Client: The site on my target, a PqqD family protein from Streptomycetaceae, mixes greasy strand and helix surfaces with charged side chains. How does a nanobody cover the one while satisfying the other?

The target: MLTVAPGVHHAHVGGQTAILNVGTGRWVMLDPAASRIWQAIVLRGGVEGLAEEIAIPSGADTAAVHRAIGAAVNGMVDRGLLTDPGALRVRRPWRRKGGGR

The starting nanobody: QVQLVESGGGLVQAGGSLRLSCAASGRTSSIFAMGWFRQAQGKEREFVATILFIGDITYYTNSVKGRFTISRDDATNTVYLQMNSLKPEDTAIYYCAAQEEDRINGWGGSTSLDYWGQGTQVTVSS

Predicted starting complex, target first:
């Protein structure tokens, strides 16, 4: 469902992912956790099940991992790195999008 | 705070070359990437080239690939744009920009401030 936006390039540097949006000319670094989220989106088109995959082996709070994944995905969308066809963003009344300047 | 000063612009014949320099000063340890943008009269500012300081990873807009080269001097926080085989359509004000690290990991805390130079005019006559 989520797809990489046009004009986005990545490089792997020191175990991390650096992503360039050529439309804005800006780089963003993904730490290893965010890189895992990015890879799930690239390979699987979304993050379904990812919170459980992360939380269960590590004993982390699954709800907290869901929120962290959501924040990371929103950060990627807000920077123009992903196109969101709407499935993950439907009915998120507490959230604000950085749509205006 | 970071200050950027461009130099090396000017008037050149088509087919010629120029080298732009961008010297960064101030709190330069916060700089994560630098790049060049240009704005022709009546047009929007467009991305030209960038260099990521970790690994010296470079990217170029398609219209300048093979003609322009971005590089940096590790010791001096200076970034260069070597512009070869210049064309009249390369005429623009060229701006240097620097970016502090922007991160996605629970998001927040990182300052994503952009710093811009005042620009240097490049004019390519036919």
């Amino acid at each position: 469902m989520l797809t990489v936006a046009p004009g986005v390039h990545h490089a792997h540097v020191g175990g991390q992912t650096a992503i360039l949006n050529v439309g804005t000319g800006r780089w963003v670094m993904l730490d290893p956790a965010a890189s895992r989220i990015w890879q799930a989106i690239v390979l699987r088109g979304g993050v379904e099940g990812l919170a459980e995959e992360i939380a269960i082996p590590s004993g982390a709070d699954t709800a907290a991992v869901h929120r962290a994944i959501g924040a990371a995905v929103n950060g990627m969308v807000d920077r123009g790195l992903l196109t969101d066809p709407g499935a993950l963003r439907v009915r998120r009344p507490w959230r604000r999008k950085g749509g205006g300047r | 705070q970071v200050q950027l000063v461009e130099s090396g612009g000017g008037l050149v014949q088509a087919g010629g070359s120029l080298r732009l320099s961008c010297a960064a000063s101030g709190r330069t340890s916060s700089i994560f990437a630098m790049g060049w943008f240009r704005q022709a009269q009546g047009k929007e500012r467009e991305f030209v080239a960038t260099i990521l300081f970790i690994g010296d990873i470079t990217y170029y807009t398609n219209s300048v690939k093979g003609r322009f080269t971005i590089s940096r001097d590790d010791a001096t926080n200076t970034v260069y744009l070597q512009m070869n085989s210049l064309k009249p359509e390369d005429t623009a004000i060229y701006y240097c920009a620097a970016q502090e690290e922007d991160r996605i990991n629970g998001w927040g805390g990182s300052t994503s401030l952009d710093y811009w130079g005042q620009g240097t005019q490049v004019t390519v006559s036919s």

Consultant: Initially, its CDR2 gathers around target Trp27, while CDR3 pairs with the backbone of target Met29, reaches the helices and forms salt bridges to target Arg26 and Arg79. Numbering is sequential along each chain. All structures and binding effects here are computed, and only experiments could confirm them.

Client: What does A33Y+I57P+D102T do?

Consultant: It scores below the start, our first incumbent, and its placement is uncertain. Binder Ala33 and Ile57 originally rest on target Trp27, and Asp102 pairs with target Arg79. Added bulk, a constrained backbone or the missing charge could each be responsible.

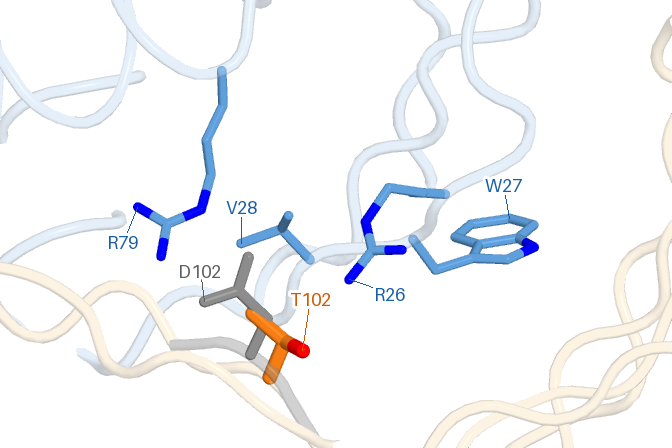
D102T near target Arg26, Trp27, Val28 and Arg79, with the old side chain gray, the new orange and the target blue. These views use one predicted model apiece and draw its polar contacts as dashes; some don't hold up in repeat predictions, and the text doesn't count them.

Client: And T50I+D102M+D114N?

Consultant: That scores far below the incumbent, with no dependable binding mode. The changes remove the hydroxyl of binder Thr50, which hydrogen-bonds to target Trp27, and the charges facing target Arg79 and Arg26. Greasy or neutral replacements probably serve these partners poorly.

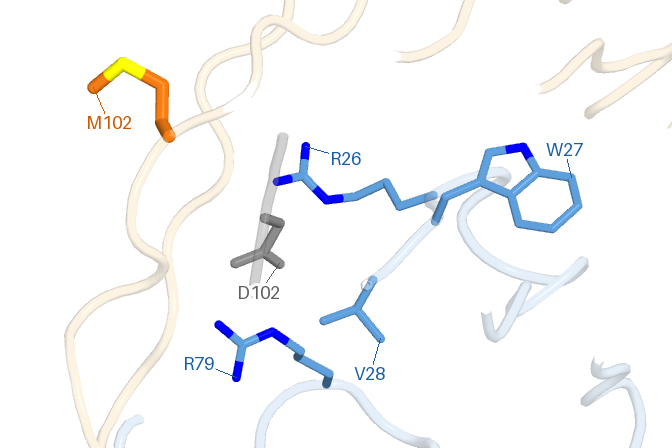
D102M laid onto the earlier pose, near target Val28 and Arg79.

Client: What about I57L+G106R?

Consultant: It scores above the start and becomes the incumbent. Binder Leu57 lies against target Trp27, as isoleucine does. Arg106 grazes target Asp31, Ala68 and Ala71, where glycine has no steady partner. Its charge may suit the aspartate, but neither change can be credited alone.

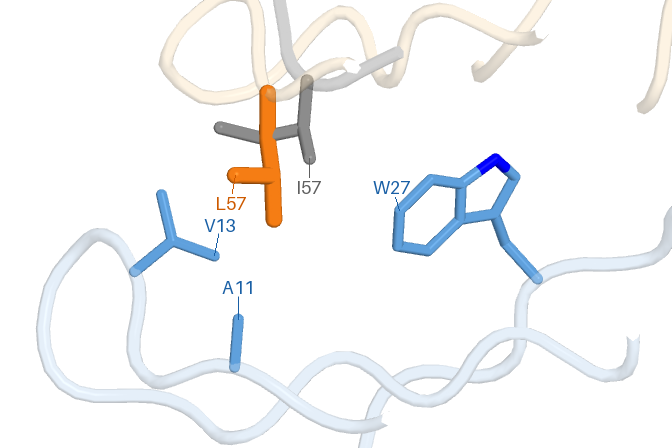
I57L beside target Ala11, Val13 and Trp27.

Client: How does L52P+Y59E fare?

Consultant: It scores below the incumbent. Binder Pro52 still meets target Trp27. Glu59 keeps tyrosine's packing with target His9 and Leu20, but loses the His9 hydrogen bond and the Val22 contact. A carboxylate is plausibly a poor cover for this largely nonpolar patch.

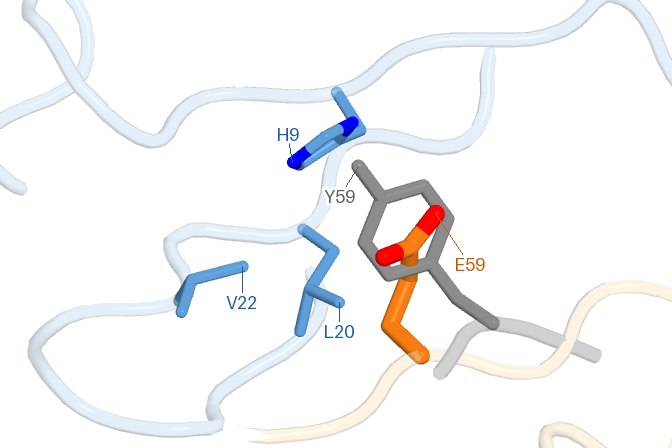
Y59E facing target His9, Leu20 and Val22.

Client: F32V+I54M?

Consultant: The pair scores level with the incumbent, which stays. The shorter binder Val32 loses phenylalanine's contact with target Met29, while Met54 takes over on target Val13. That Met29 contact seems dispensable here, unless the methionine compensates.

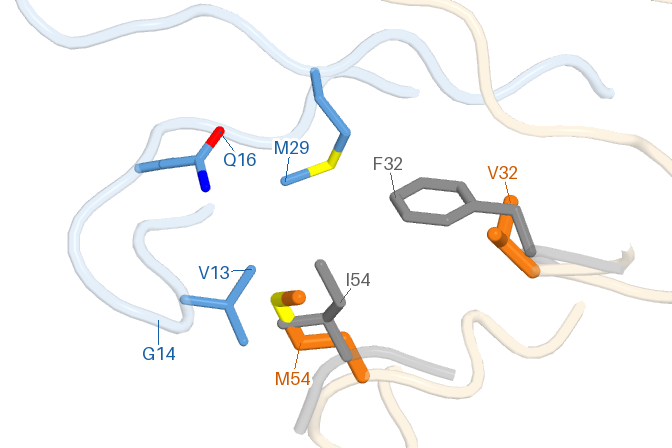
I54M and F32V near target Val13 and Met29.

Client: And I54V+G109A?

Consultant: It scores about even, so neither change is kept. Binder Val54 still reaches target Val13, and Ala109, like glycine, only skims target Arg79. Position 54 appears to accept nonpolar side chains of different lengths.

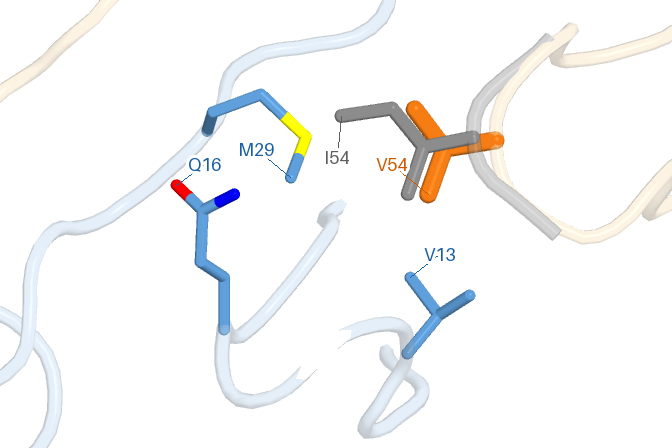
I54V beside target Val13, Gln16 and Met29.

Client: What happens with F32M+A33F+Q99N?

Consultant: This design scores below the incumbent. Binder Phe33 adds target Arg26 to alanine's Trp27 contact, but Met32 leaves target Met29. Asn99 gives up glutamine's packing on target Arg26 and Trp27 and its hydrogen bond to the Trp27 backbone, probably because the shorter amide cannot reach.

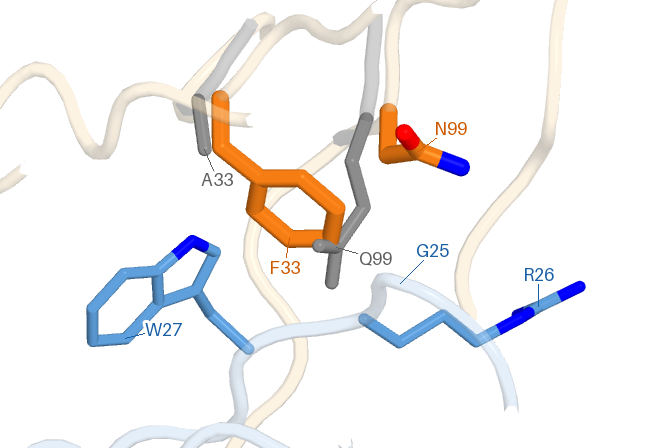
A33F and Q99N against target Gly25, Arg26 and Trp27.

Client: N105S+R106G?

Consultant: It scores below the incumbent too. Binder Asn105 sits against target Asp31, whereas serine only brushes it. Gly106 offers Asp31 a backbone hydrogen bond, but the nearby positive charge is gone. Either loss might matter.

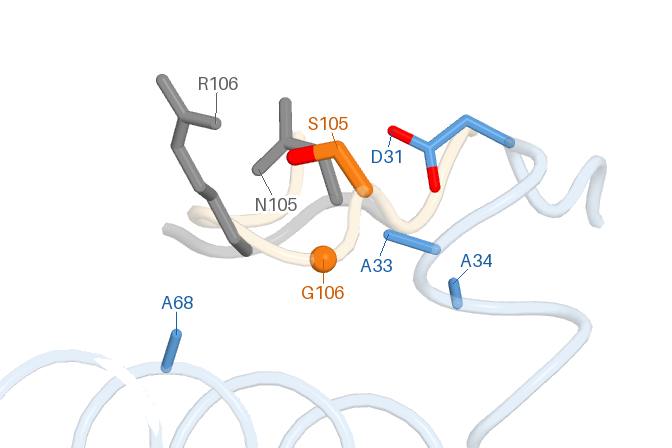
R106G and N105S near target Asp31, Ala34 and Ala68.

Client: What about I51S+Q99G?

Consultant: The result scores far below the incumbent, and its docking is unresolved. Glycine removes the binder Gln99 side chain that grips the target strand at Trp27. Binder Ile51 hardly meets Trp27, so any cost of serine may come from weaker support within the nanobody.

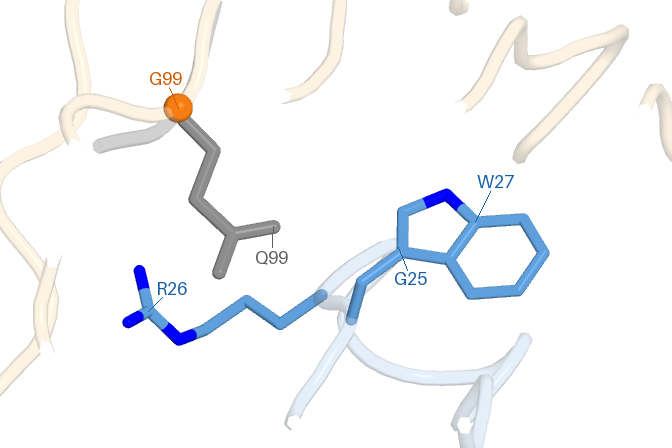
Q99G laid onto the earlier pose, by target Gly25, Arg26 and Trp27.

Client: And I54L+R103N+I104Y?

Consultant: It scores on a par with the incumbent and is not adopted. Binder Leu54 keeps target Val13, while Asn103 has less hold than arginine on target Met29. Ile104 nestles between the target's strand and helix, but Tyr104 turns toward target Gln16 and hydrogen-bonds to it. Binder Asp102 loses its salt bridge as Trp107 settles on target Arg79, so new contacts may offset old ones.

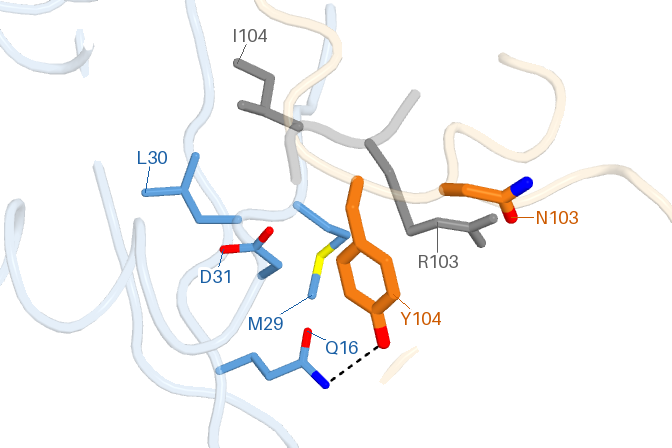
I104Y and R103N near target Gln16, Met29, Leu30 and Asp31, with the old binder laid onto the new pose.

Client: How about W107K+S112P?

Consultant: This pair scores above the incumbent and replaces it. Binder Trp107 only grazes target Ala71, and lysine has no steady contact. Pro112 forfeits serine's hydrogen bond to target Arg26, and backbone bonding to target Arg79 shifts from binder Ser110 to Arg103 and Ile104. The contacts don't explain the gain, though proline may stiffen the loop and lysine suits solvent.

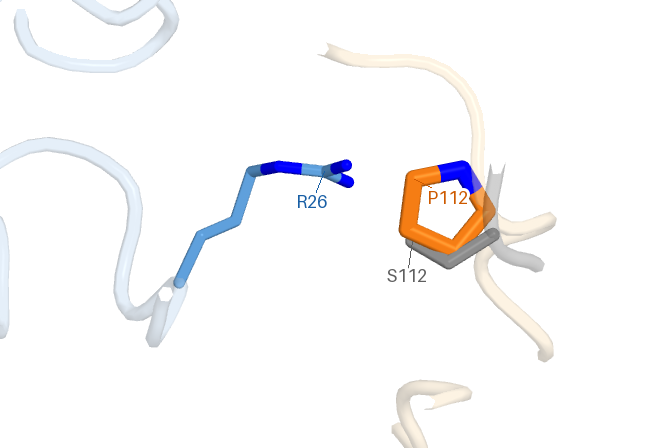
S112P beside target Arg26.

Client: A33I+R103E?

Consultant: That scores far below the new incumbent, without a trustworthy pose. Isoleucine may crowd target Trp27 where binder Ala33 fits. Glutamate reverses the charge of binder Arg103, which bonds to target Gln16 and lies on Met29, and may be repelled by target Asp31.

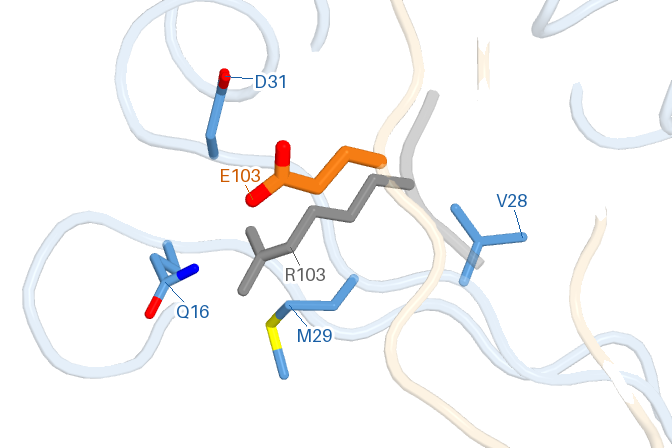
R103E near target Gln16, Met29 and Asp31.

Client: What does R103Y+N105P+T111P give?

Consultant: A design that scores above the incumbent, so all three carry forward. Binder Tyr103 drops arginine's bond to target Gln16 but keeps the Met29 packing and the backbone bond to Arg79. Pro105 rests on target Asp31, where asparagine now only skims Ala72, and Pro111 loses threonine's faint touch on target Arg26. Binder Ile104 regains target Ala72 and its backbone bond with Asp31, while losing one to Arg79. The prolines may hold the loop in a fitting shape.

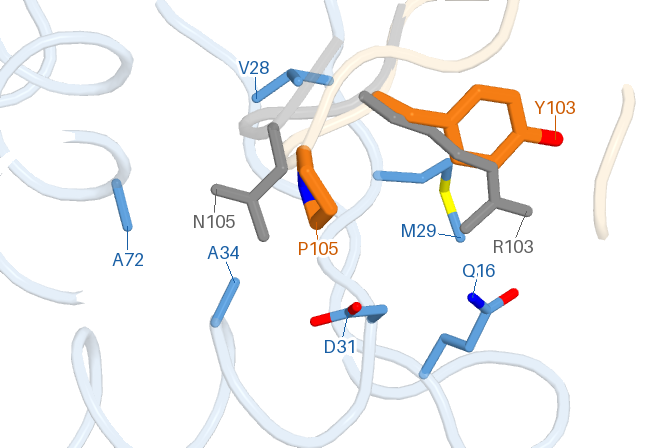
R103Y and N105P near target Gln16, Met29, Asp31 and Ala72.

Client: And Y59H+D102N+I104L?

Consultant: It scores below the incumbent. Binder His59 keeps tyrosine's partners, target His9 and Leu20. Asn102 bonds to the target Trp27 backbone but lacks the Arg79 salt bridge. Leu104 preserves the backbone pairing yet loses target Val28, Ala72, Gly75 and Arg79, suggesting that isoleucine's branching fits this hollow better.

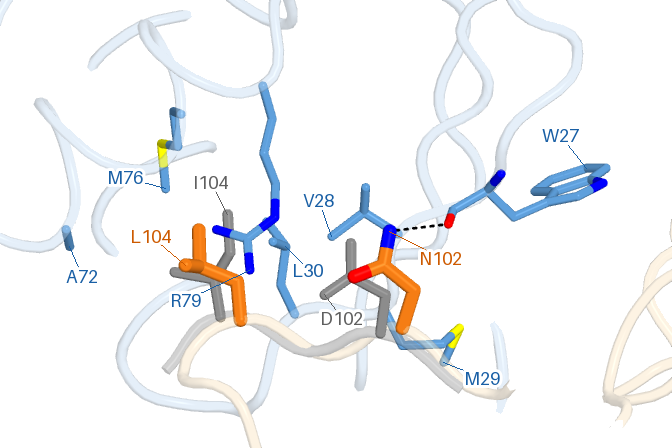
I104L and D102N among target Val28, Leu30, Met76 and Arg79.

Client: L57I+P105S?

Consultant: These changes score below the incumbent. Binder Ile57 touches target Val13 and Trp27 just as leucine does. Ser105 has a looser hold than proline on target Asp31, and binder Tyr103 loses its backbone bond to target Arg79. Both designs with Ser105 slip, but each also reverts another residue, so the cause stays open.

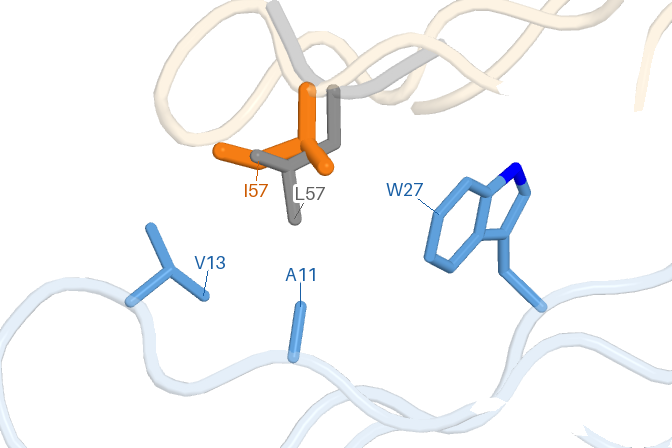
L57I beside target Ala11, Val13 and Trp27.

Client: What about A33V+T50F+I104Y?

Consultant: It scores far below the incumbent, and no reliable complex emerges. Binder positions 33 and 50 both grow against target Trp27, and Phe50 cannot make threonine's hydrogen bond. Since Tyr104 is tolerated in an earlier design, crowding around Trp27 is my likelier explanation.

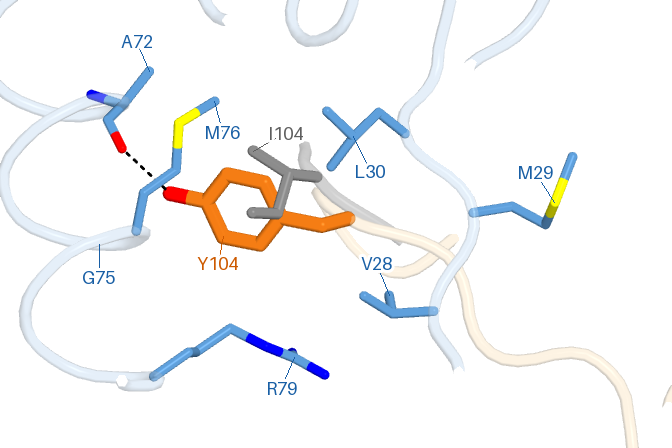
I104Y among target Val28, Leu30, Ala72, Met76 and Arg79.

Client: F32Y+Q99L+I104Y?

Consultant: This one scores below the incumbent. Binder Tyr32 trades target Met29 for a hydrogen bond to the Trp27 backbone, while Leu99 loses glutamine's bond there and packs on target Gly25 and Arg26. Tyr104 now occupies the hollow, bonding to the target Ala72 backbone but missing Val28. Binder Ala33 also leaves Trp27, so the new bonds may not repay the disturbance around that residue.

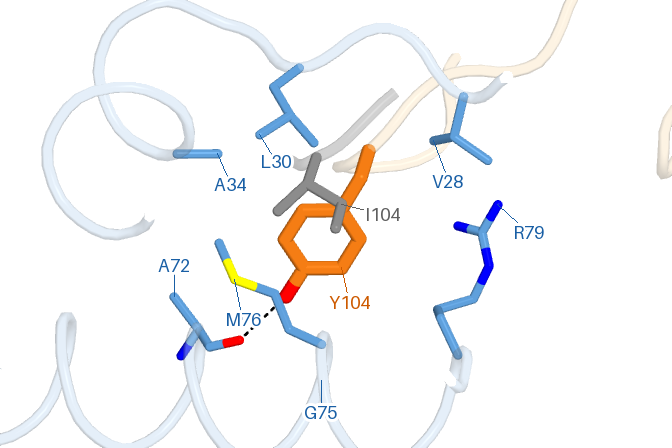
I104Y near target Leu30, Ala34, Ala72 and Arg79.

Client: And I54M+P112S?

Consultant: It scores below the incumbent. Binder Met54 keeps isoleucine's contacts with target Val13 and Met29. Ser112 adds a backbone bond to target Arg26, which proline only skims, but binder Pro105 leaves target Asp31 and Leu57 leaves Val13. With Met54 tolerated earlier, I suspect the loss of proline's rigidity.

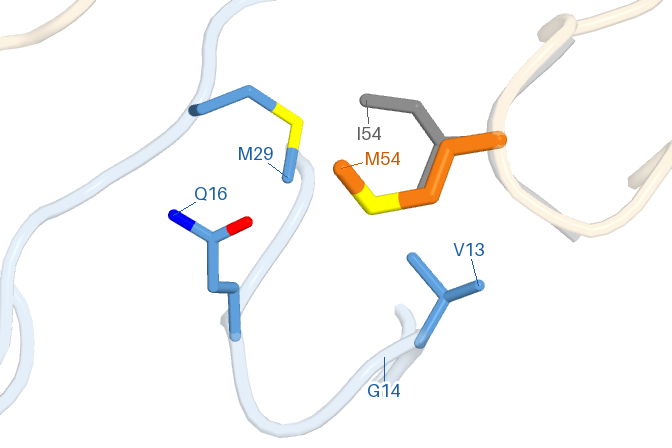
I54M near target Val13, Gln16 and Met29.

Client: What about L52F+I54S+P112S?

Consultant: The design scores far below the incumbent. Binder Phe52 adds target Ala18 to leucine's Trp27 contact, but the small, polar Ser54 loses target Met29 and scarcely reaches Val13. Ser112 has no steady partner, and binder Phe37 leaves target Thr24. Lost nonpolar cover, extra bulk and a looser loop could all contribute.

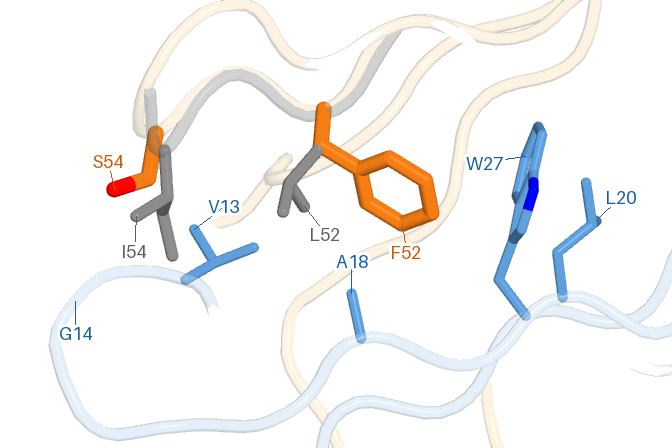
L52F and I54S near target Val13, Ala18 and Trp27, with the old binder laid onto the new pose.

Client: Which design is best overall?

Consultant: The one carrying I57L+R103Y+N105P+G106R+W107K+T111P+S112P. It scores far above the start, and its interface is predicted with confidence.

Its sequence: QVQLVESGGGLVQAGGSLRLSCAASGRTSSIFAMGWFRQAQGKEREFVATILFIGDLTYYTNSVKGRFTISRDDATNTVYLQMNSLKPEDTAIYYCAAQEEDYIPRKGGSPPLDYWGQGTQVTVSS

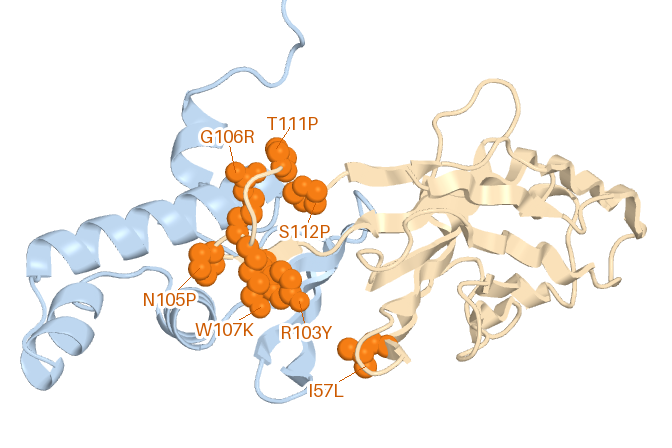
The final complex, target pale blue and binder pale orange, with side chains that differ from the start as orange spheres.

Client: So what does this target want?

Consultant: The predictions favor a snug surround for target Trp27: small Ala33, hydrogen-bonding Thr50, aliphatic Leu52 and Leu57, and Gln99 reaching the target backbone. Binder position 54 suits a nonpolar side chain over target Val13, Tyr59 covers target His9 and Leu20, and framework Phe37 and Phe47 cover the target's Val22 to Gly25 stretch.

In CDR3, they favor Asp102 and Asp114 opposite target Arg79 and Arg26, backbone pairing with target Met29 and Asp31, Tyr103 over Met29, and Ile104 in the hollow by target Leu30 and Met76. Prolines at binder positions 105, 111 and 112 accompany the gains, perhaps by bracing the loop.

They argue against enlarging binder positions 33 or 50, replacing Gln99, neutralizing Asp102 or putting acids at 59 or 103. Every design combines changes, so each single-position preference remains an inference.